The starting design is a 66-residue minibinder that lays two helices against a globin domain-containing protein from Rhabditida.

Target sequence: ETNHFSFQVFDDVITTVEEKPADVSDACSRLTSVGKMHRTKVSGMDGSQFQQMEEPFLHMISEVLQDRYNDKAENLFRKFYQFCLKYILEGFNS

Starting design: RIRRLIAAIIRILRAIIEIIASLLKENPGSELSPELQELFEDAQDIQEDAMDPYEEEEEEEEEEEQ

Folding the sequences together gives this model.
């Protein structure tokens, strides 16, 4: 079953980029805010849970893309996840 | 079914492309530019593949050889 946490986090980032294309600073600020929101909203949650969602995220993509999913796609989506995770954790720990 | 997930992946790819474009713009000629350029091209290739019609006409041509 697909992990809905990944959708909510990325939906905010994607929407921000769609509203302000090529504005990485705004996307980073949004991710930081998401991290802060999860720290204050979800009692007992820690940053390692965001790291644990990397594999389910990639697995979902592999199931949707199937034979179009290759090492290049995996590398791309993993790097995207790591980028988002970096700023989410900064907000979460701040 | 899978169409909603494909649409979500296309949105993610578009966001990735925009992020890389922004980074390339802010750091022209940096040592990271070749890697970022490659990721940019990979993202475009993957997006094009995901946007193609289903290759259902390729559903095992071997099974229908006549």
């Amino acid at each position: 079953e697909t992990n809905h946490f990944s959708f909510q986090v990325f939906d905010d980032v994607i929407t921000t980029v769609e509203e302000k294309p090529a504005d990485v600073s705004d996307a980073c600020s949004r991710l930081t805010s998401v991290g802060k929101m999860h720290r204050t909203k979800v009692s007992g949650m820690d940053g390692s849970q965001f790291q644990q969602m990397e594999e389910p995220f990639l697995h979902m993509i592999s199931e949707v893309l199937q034979d179009r999913y290759n090492d290049k796609a995996e590398n791309l989506f993993r790097k995207f996840y790591q980028f988002c995770l970096k700023y989410i954790l900064e907000g979460f720990n701040s | 079914r899978i169409r909603r997930l494909i649409a979500a992946i296309i949105r993610i790819l578009r966001a990735i492309i925009e992020i890389i474009a922004s980074l390339l713009k802010e750091n022209p000629g940096s040592e990271l530019s070749p890697e970022l350029q490659e990721l940019f091209e990979d993202a475009q290739d993957i997006q094009e593949d995901a946007m193609d019609p289903y290759e259902e006409e390729e559903e095992e041509e071997e099974e229908e050889e006549q």

All structures here are modeled, so read every effect on binding as a prediction, not a measurement.

On the binder's first helix, I9, I12, L13 and I16 cover a hydrophobic surface that includes the target's I14, F57, V64, F77 and F80. Beside it, binder R11 forms salt bridges with target D11 and E18. The second helix rests on target L76 and turns acidic side chains toward target R68, K72 and K79. Each step makes one or more replacements in the best design so far.

The first step is I2->L. Against the target, this variant is predicted to perform on par with the starting design. The isoleucine has no lasting contact and the leucine only grazes target V64, so the interface hardly changes. The starting design stays.

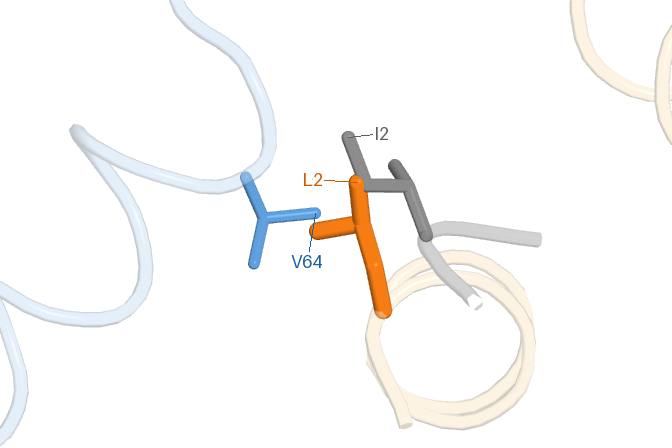
I2->L near target V64, with the old side chain in gray, the new one in orange and target residues in blue. These views use one predicted model apiece and draw its polar contacts as dashes; only those that persist from model to model count as bonds in the text.

The binder bearing L5->F + D49->P is predicted to underperform the starting design by a wide margin. Binder L5 normally leans on target V64, while binder D49 lies against target R68 and makes a backbone hydrogen bond to it. The variant cannot be placed reliably. Proline may disrupt the second helix, though the bulkier phenylalanine could also be responsible.

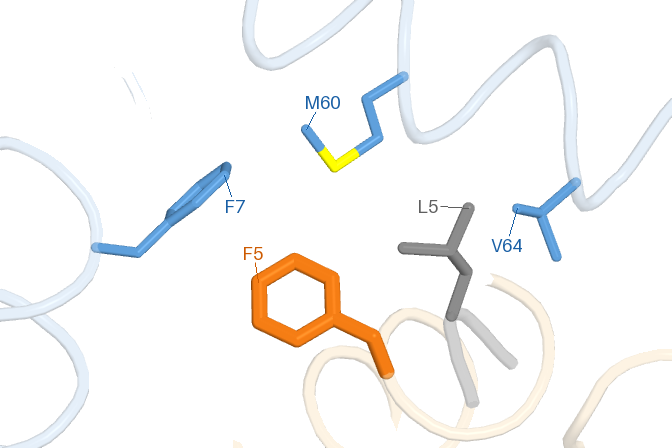
L5->F with target F7, M60 and V64.

Should the binder carry A8->V + R11->Q + I19->L + E38->S, its affinity is expected to fall sharply. Of these binder residues, only R11 and I19 steadily engage the target, the latter at F83. No clear binding mode emerges afterward. Neutral glutamine cannot keep arginine's salt bridges, which is one plausible cause among several.

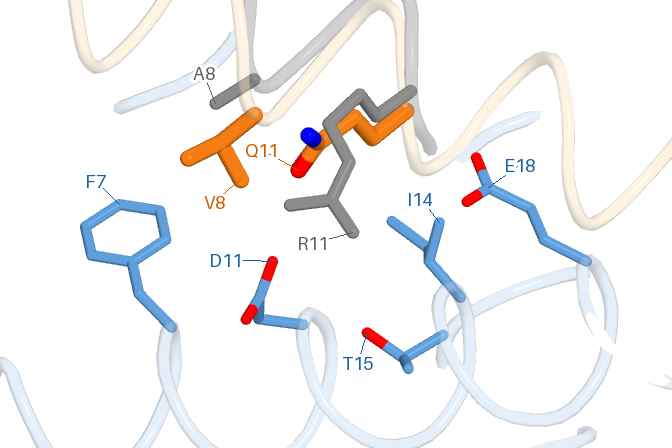
R11->Q and A8->V with target F7, D11, I14, T15 and E18.

Against the target, the R11->E variant is predicted to perform far worse than the starting design. Its position on the target becomes uncertain, and this time a single replacement is responsible. An acid now stands where arginine paired with target D11 and E18, probably turning attraction into repulsion.

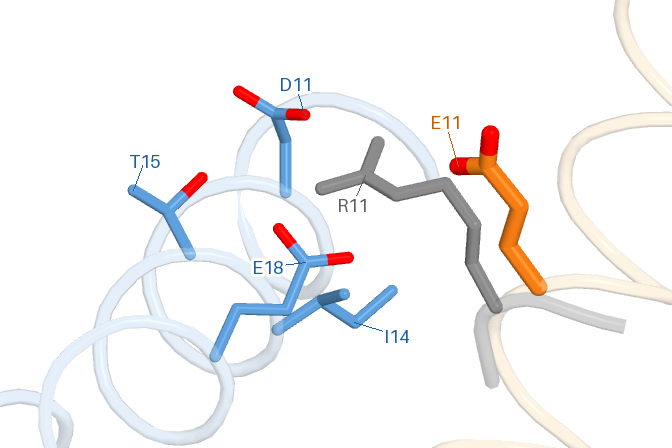
R11->E, laid onto the earlier design's pose, with target D11, I14, T15 and E18.

The binder bearing L5->Q + I12->L is predicted to outperform the starting design, and becomes the best design so far. Glutamine still touches target V64, and leucine keeps isoleucine's partners, target I14, F57, F77 and F80. Meanwhile, binder I6 loses target V64 and binder I9 loses target F77. Leucine may fit the aromatic pocket or the helix better, but the contacts do not explain the gain, and neither replacement is tested alone.

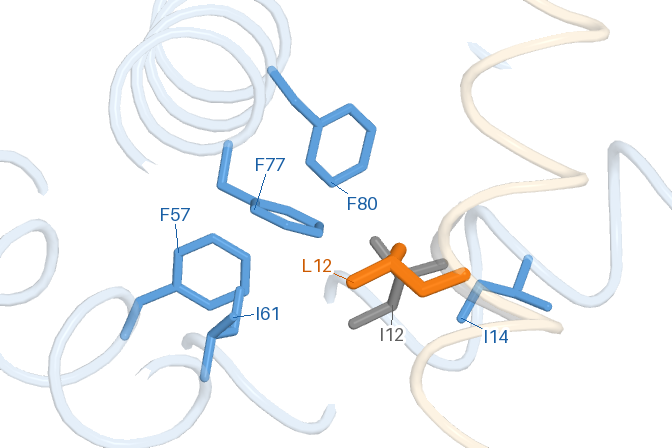
I12->L among target I14, F57, I61, F77 and F80.

Should the binder carry L13->I + E35->D + D45->E, its predicted affinity holds steady. Binder position 13 still meets target F77, and position 45 still pairs with target K72. The shorter acid at 35 gives up its salt bridge to target K79, while binder I6 regains target V64 and binder S22 hydrogen-bonds to the backbone of target V24. These shifts may offset one another, and the replacements are not kept.

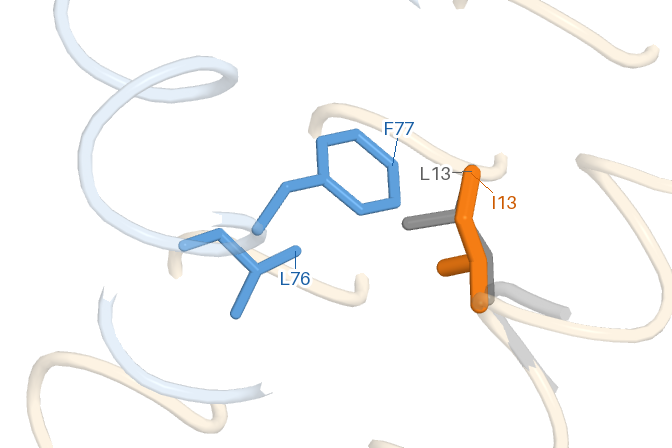
L13->I beside target L76 and F77.

The A15->T + E35->Q + L39->M + D42->E variant is predicted to perform far worse against the target than the best design so far. Beforehand, binder A15 sits against target I14 and V17, and the other three line up along target K72, L76 and K79. Afterward there is no dependable arrangement to inspect. Threonine may crowd a spot suited to alanine, but the second helix changes too.

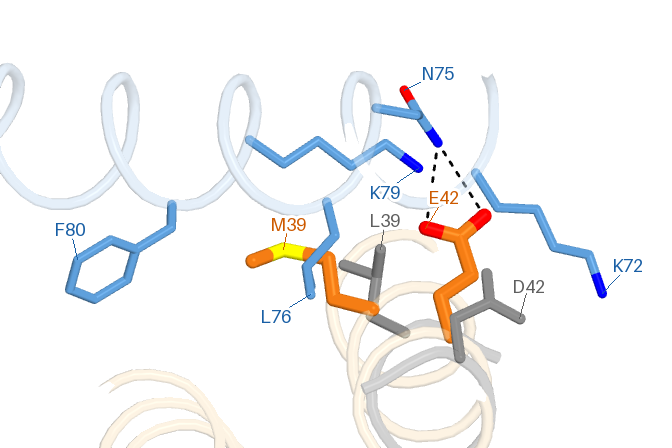
L39->M and D42->E with target K72, N75, L76, K79 and F80.

The binder bearing L13->K + A50->G falls far short of the best design so far in predicted binding. Binder L13 had rested on target F77, with binder A50 just reaching target L65 and R68, and the variant finds no convincing fit. A charge beside an aromatic surface and a helix-loosening glycine could each do harm.

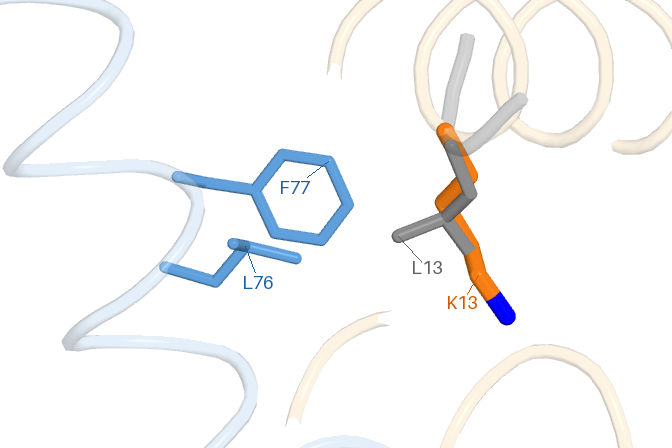
L13->K beside target L76 and F77.

Should the binder carry S22->N + Q37->E + E65->A, its affinity is expected to stay about level. Asparagine touches target A22 and V24 just as serine does, and the other two positions have no regular partner before or after. The best design so far is unchanged.

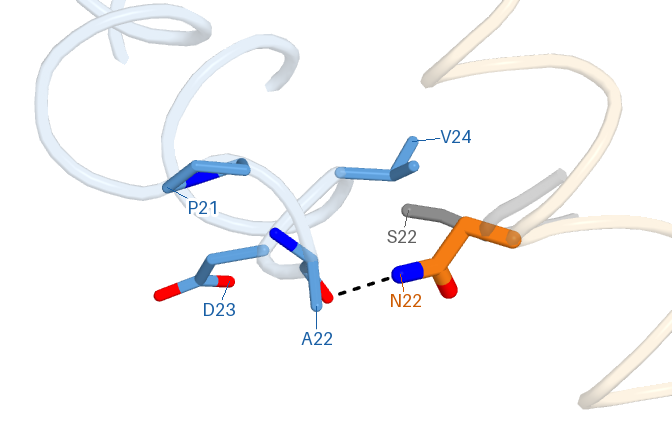
S22->N with target P21, A22, D23 and V24.

Against the target, the R11->Q + A15->I + I19->V variant is predicted to do much worse than the best design so far. It removes the charge that pairs with target E18, adds bulk facing target I14 and V17, and shortens the side chain that reaches target F83. Any of these might matter, and the modeled complex is too uncertain to separate them.

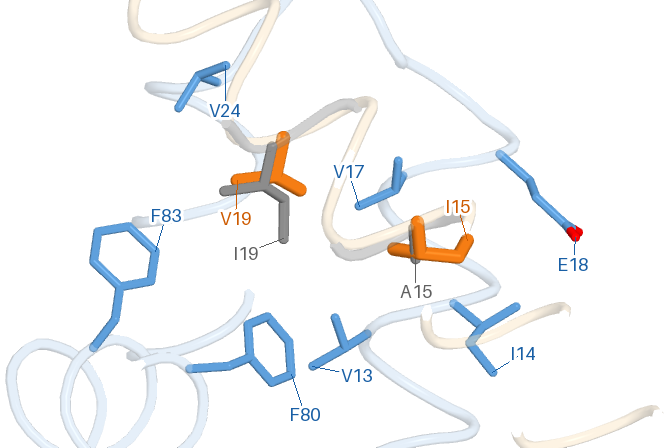
I19->V and A15->I with target I14, V17, V24, F80 and F83.

The binder bearing L13->N + I16->V + E26->L is predicted to underperform the best design so far. Valine at 16 keeps target L76 and F80 but no longer reaches F77, whose ring also now meets a polar asparagine at binder position 13. Position 26 remains marginal. Poorer coverage of target F77 is a likely cause, despite new contacts from binder I6 to target V64 and binder A50 to target R68.

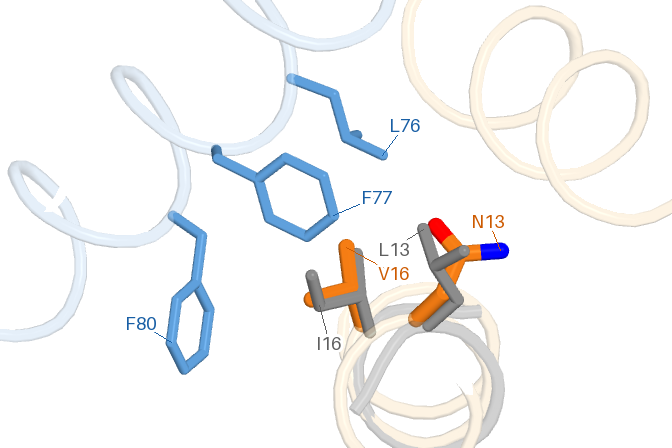
I16->V and L13->N with target L76, F77 and F80.

Should the binder carry P53->A, its predicted affinity rises. Alanine lies against target R68 as proline did, and binder E56 gains a salt bridge to that same arginine. Removing proline probably lets the second helix run more regularly, bringing the acid one turn along into reach. This replacement is carried forward.

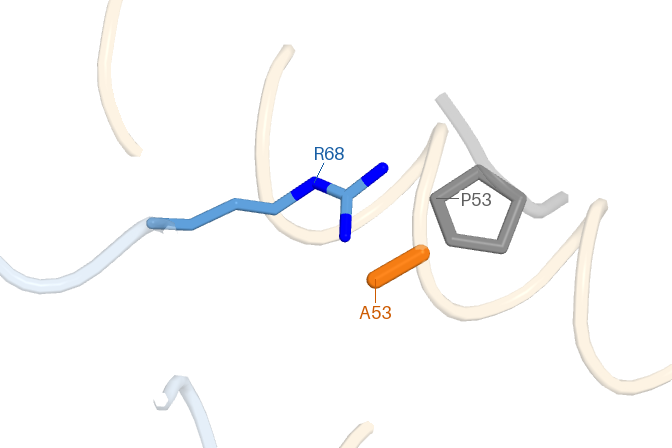
P53->A beside target R68.

The I2->L + S22->N + E65->A variant is predicted to perform better against the target than the best design so far, and takes its place. Binder L2 now settles on target V64. Binder N22 keeps serine's contact with target V24, adds target A22 and hydrogen-bonds to the backbone of target P21, while position 65 stays out of the interface. All three appeared in earlier steps that came out level, so the benefit may depend on their combination or on the changes adopted since.

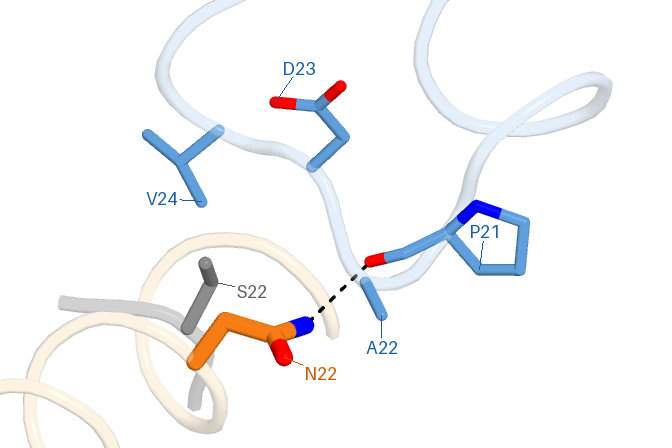
S22->N alongside target P21, A22, D23 and V24.

The binder bearing R1->N + I9->V + E18->D + M51->E is predicted to outperform the best design so far, and all four replacements are kept. Binder V9 retains target V64 and L65 but loses I61, binder D18 still touches target V17, and positions 1 and 51 have no steady partners. Binder N22 moves its hydrogen bond to the backbone of target A22, and binder L2 eases away from target V64. These contacts offer no clear reason for the gain.

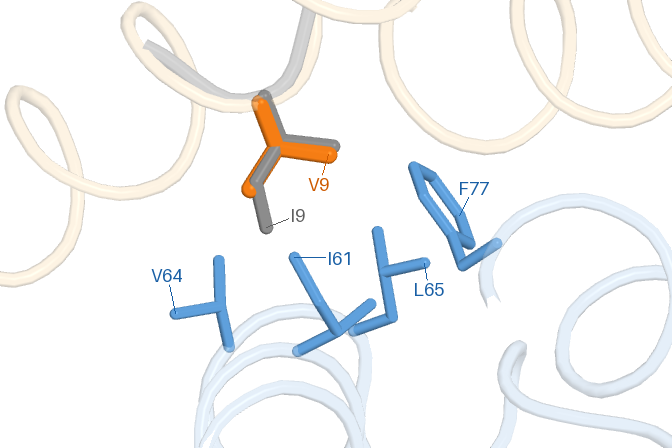
I9->V with target I61, V64, L65 and F77.

Should the binder carry L2->E + R11->K + L12->F + A43->R, its affinity is expected to drop steeply. No trustworthy placement remains. Lysine keeps the charge but may not reproduce arginine's network with target D11, T15 and E18. Phenylalanine could overfill the pocket around binder position 12, and arginine puts a large charged group where alanine met target L76. Position 2 was only at the fringe.

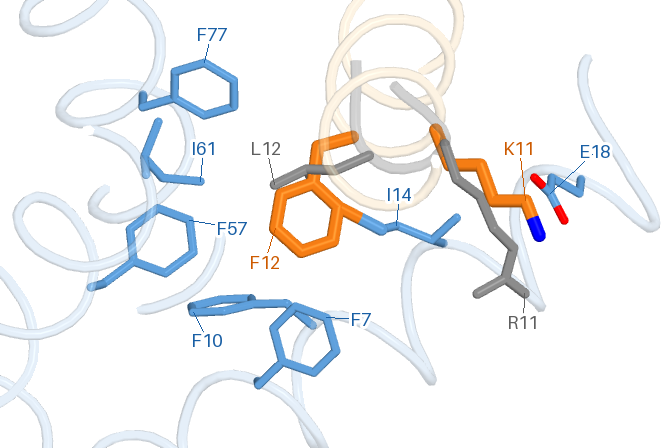
L12->F and R11->K with target I14, E18, F57, I61 and F77.

Against the target, the I46->T + E57->Q + E62->I variant is predicted to match the best design so far, and is not adopted. Binder position 46 trades target A73 and L76 for F77, and binder I16 loses target L76. Positions 57 and 62 remain uninvolved. This part of the interface seems to tolerate a smaller, more polar residue.

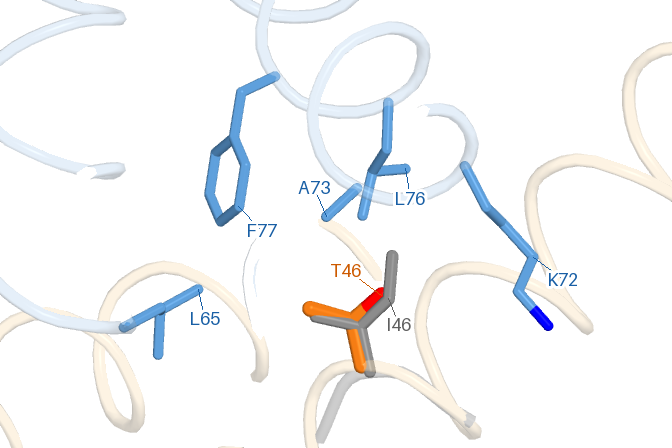
I46->T with target L65, K72, A73, L76 and F77.

The binder bearing Q5->L + D42->L + D49->W is predicted to trail the best design so far by a long way. Position 5 shifts from target V64 to M60. Leucine at 42 adds target L76 but loses the salt bridge to K72, while tryptophan reaches target V64 and L65 but loses the backbone hydrogen bond to R68. Binder I6 and V9 also lose target V64 and L65, respectively. The new hydrophobic contacts appear not to repay what they displace.

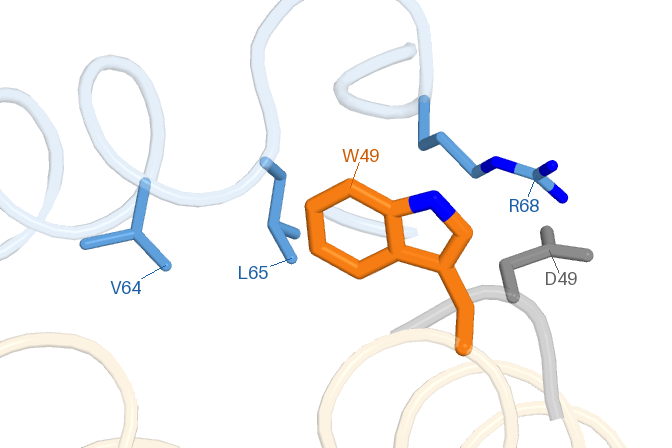
D49->W with target V64, L65 and R68.

Should the binder carry R11->E + I20->S + D42->N, its predicted affinity falls heavily. Glutamate at 11 still touches target I14, but the salt bridges are gone and it sits near the like charge of target E18. Binder N42 only brushes target K72, and position 20 loses its faint contact with target L76. Since R11->E was also damaging alone, it probably accounts for much of the loss.

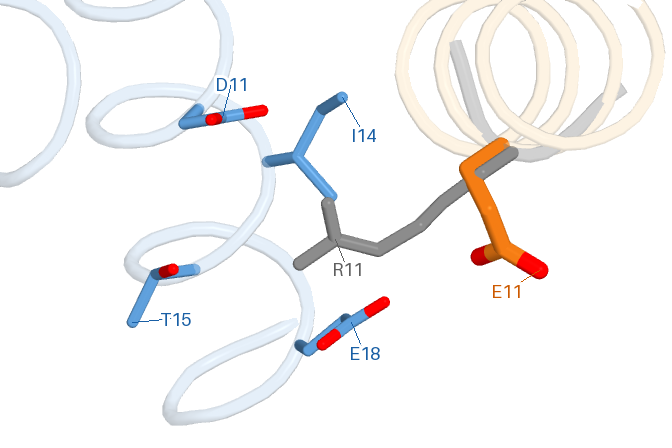
R11->E with target D11, I14, T15 and E18.

Against the target, the K25->R variant is predicted to perform on par with the best design so far. Lysine has no consistent partner, and arginine keeps the same charge while merely skimming target A22. The replacement is not kept.

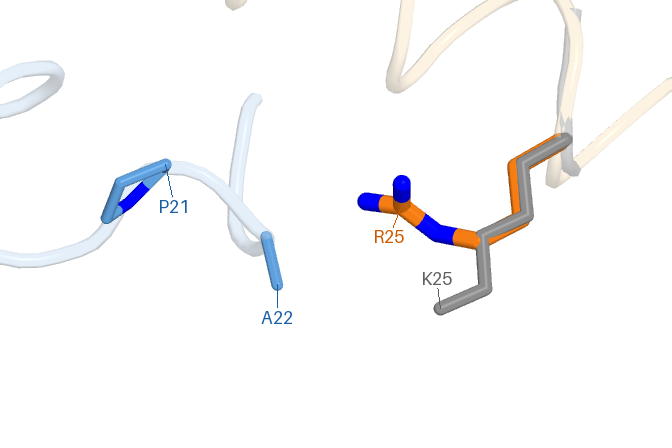
K25->R near target P21 and A22.

The best design overall carries R1->N + I2->L + L5->Q + I9->V + I12->L + E18->D + S22->N + M51->E + P53->A + E65->A. It is predicted to bind far better than the starting design, and its interface is modeled with confidence.

Final design: NLRRQIAAVIRLLRAIIDIIANLLKENPGSELSPELQELFEDAQDIQEDAEDAYEEEEEEEEEEAQ

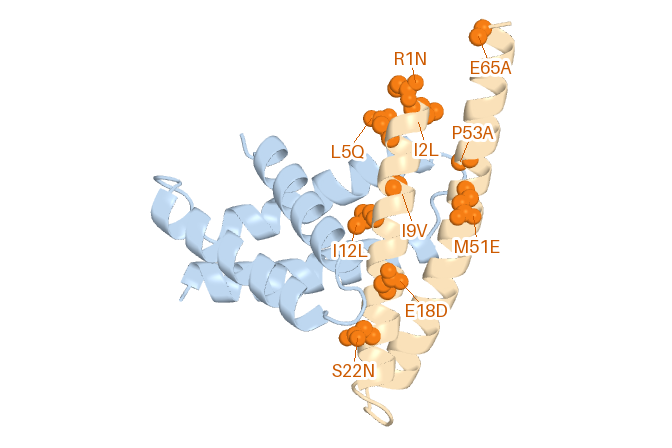
The final complex, with the target in pale blue, the binder in pale orange and side chains that differ from the start as orange spheres.

For this target, the predictions favor a first helix with medium-sized aliphatic side chains. Binder L12, L13 and I16 cover the target's aromatic cluster of F57, F77 and F80, flanked by binder V9 on target V64 and L65, and by binder A15 and I19 on target V17. Binder position 11 has the clearest preference: arginine, facing target D11 and E18. Every variant that changes it does far worse. Asparagine at binder position 22 offers a hydrogen bond to the backbone of the neighboring target loop.

On the second helix, the predictions favor binder L39 and a small A43 against target L76, acids at 42 and 45 for target K72, and acids at 49 and 56 around target R68, with alanine in place of proline at 53. Above all, they argue against an acid at position 11. Less certainly, because these replacements came in groups, they discourage lysine or asparagine at 13, a shorter side chain at 16, extra bulk at 12, 15 or 43, hydrophobic residues at 42 and 49, and proline or glycine within the second helix.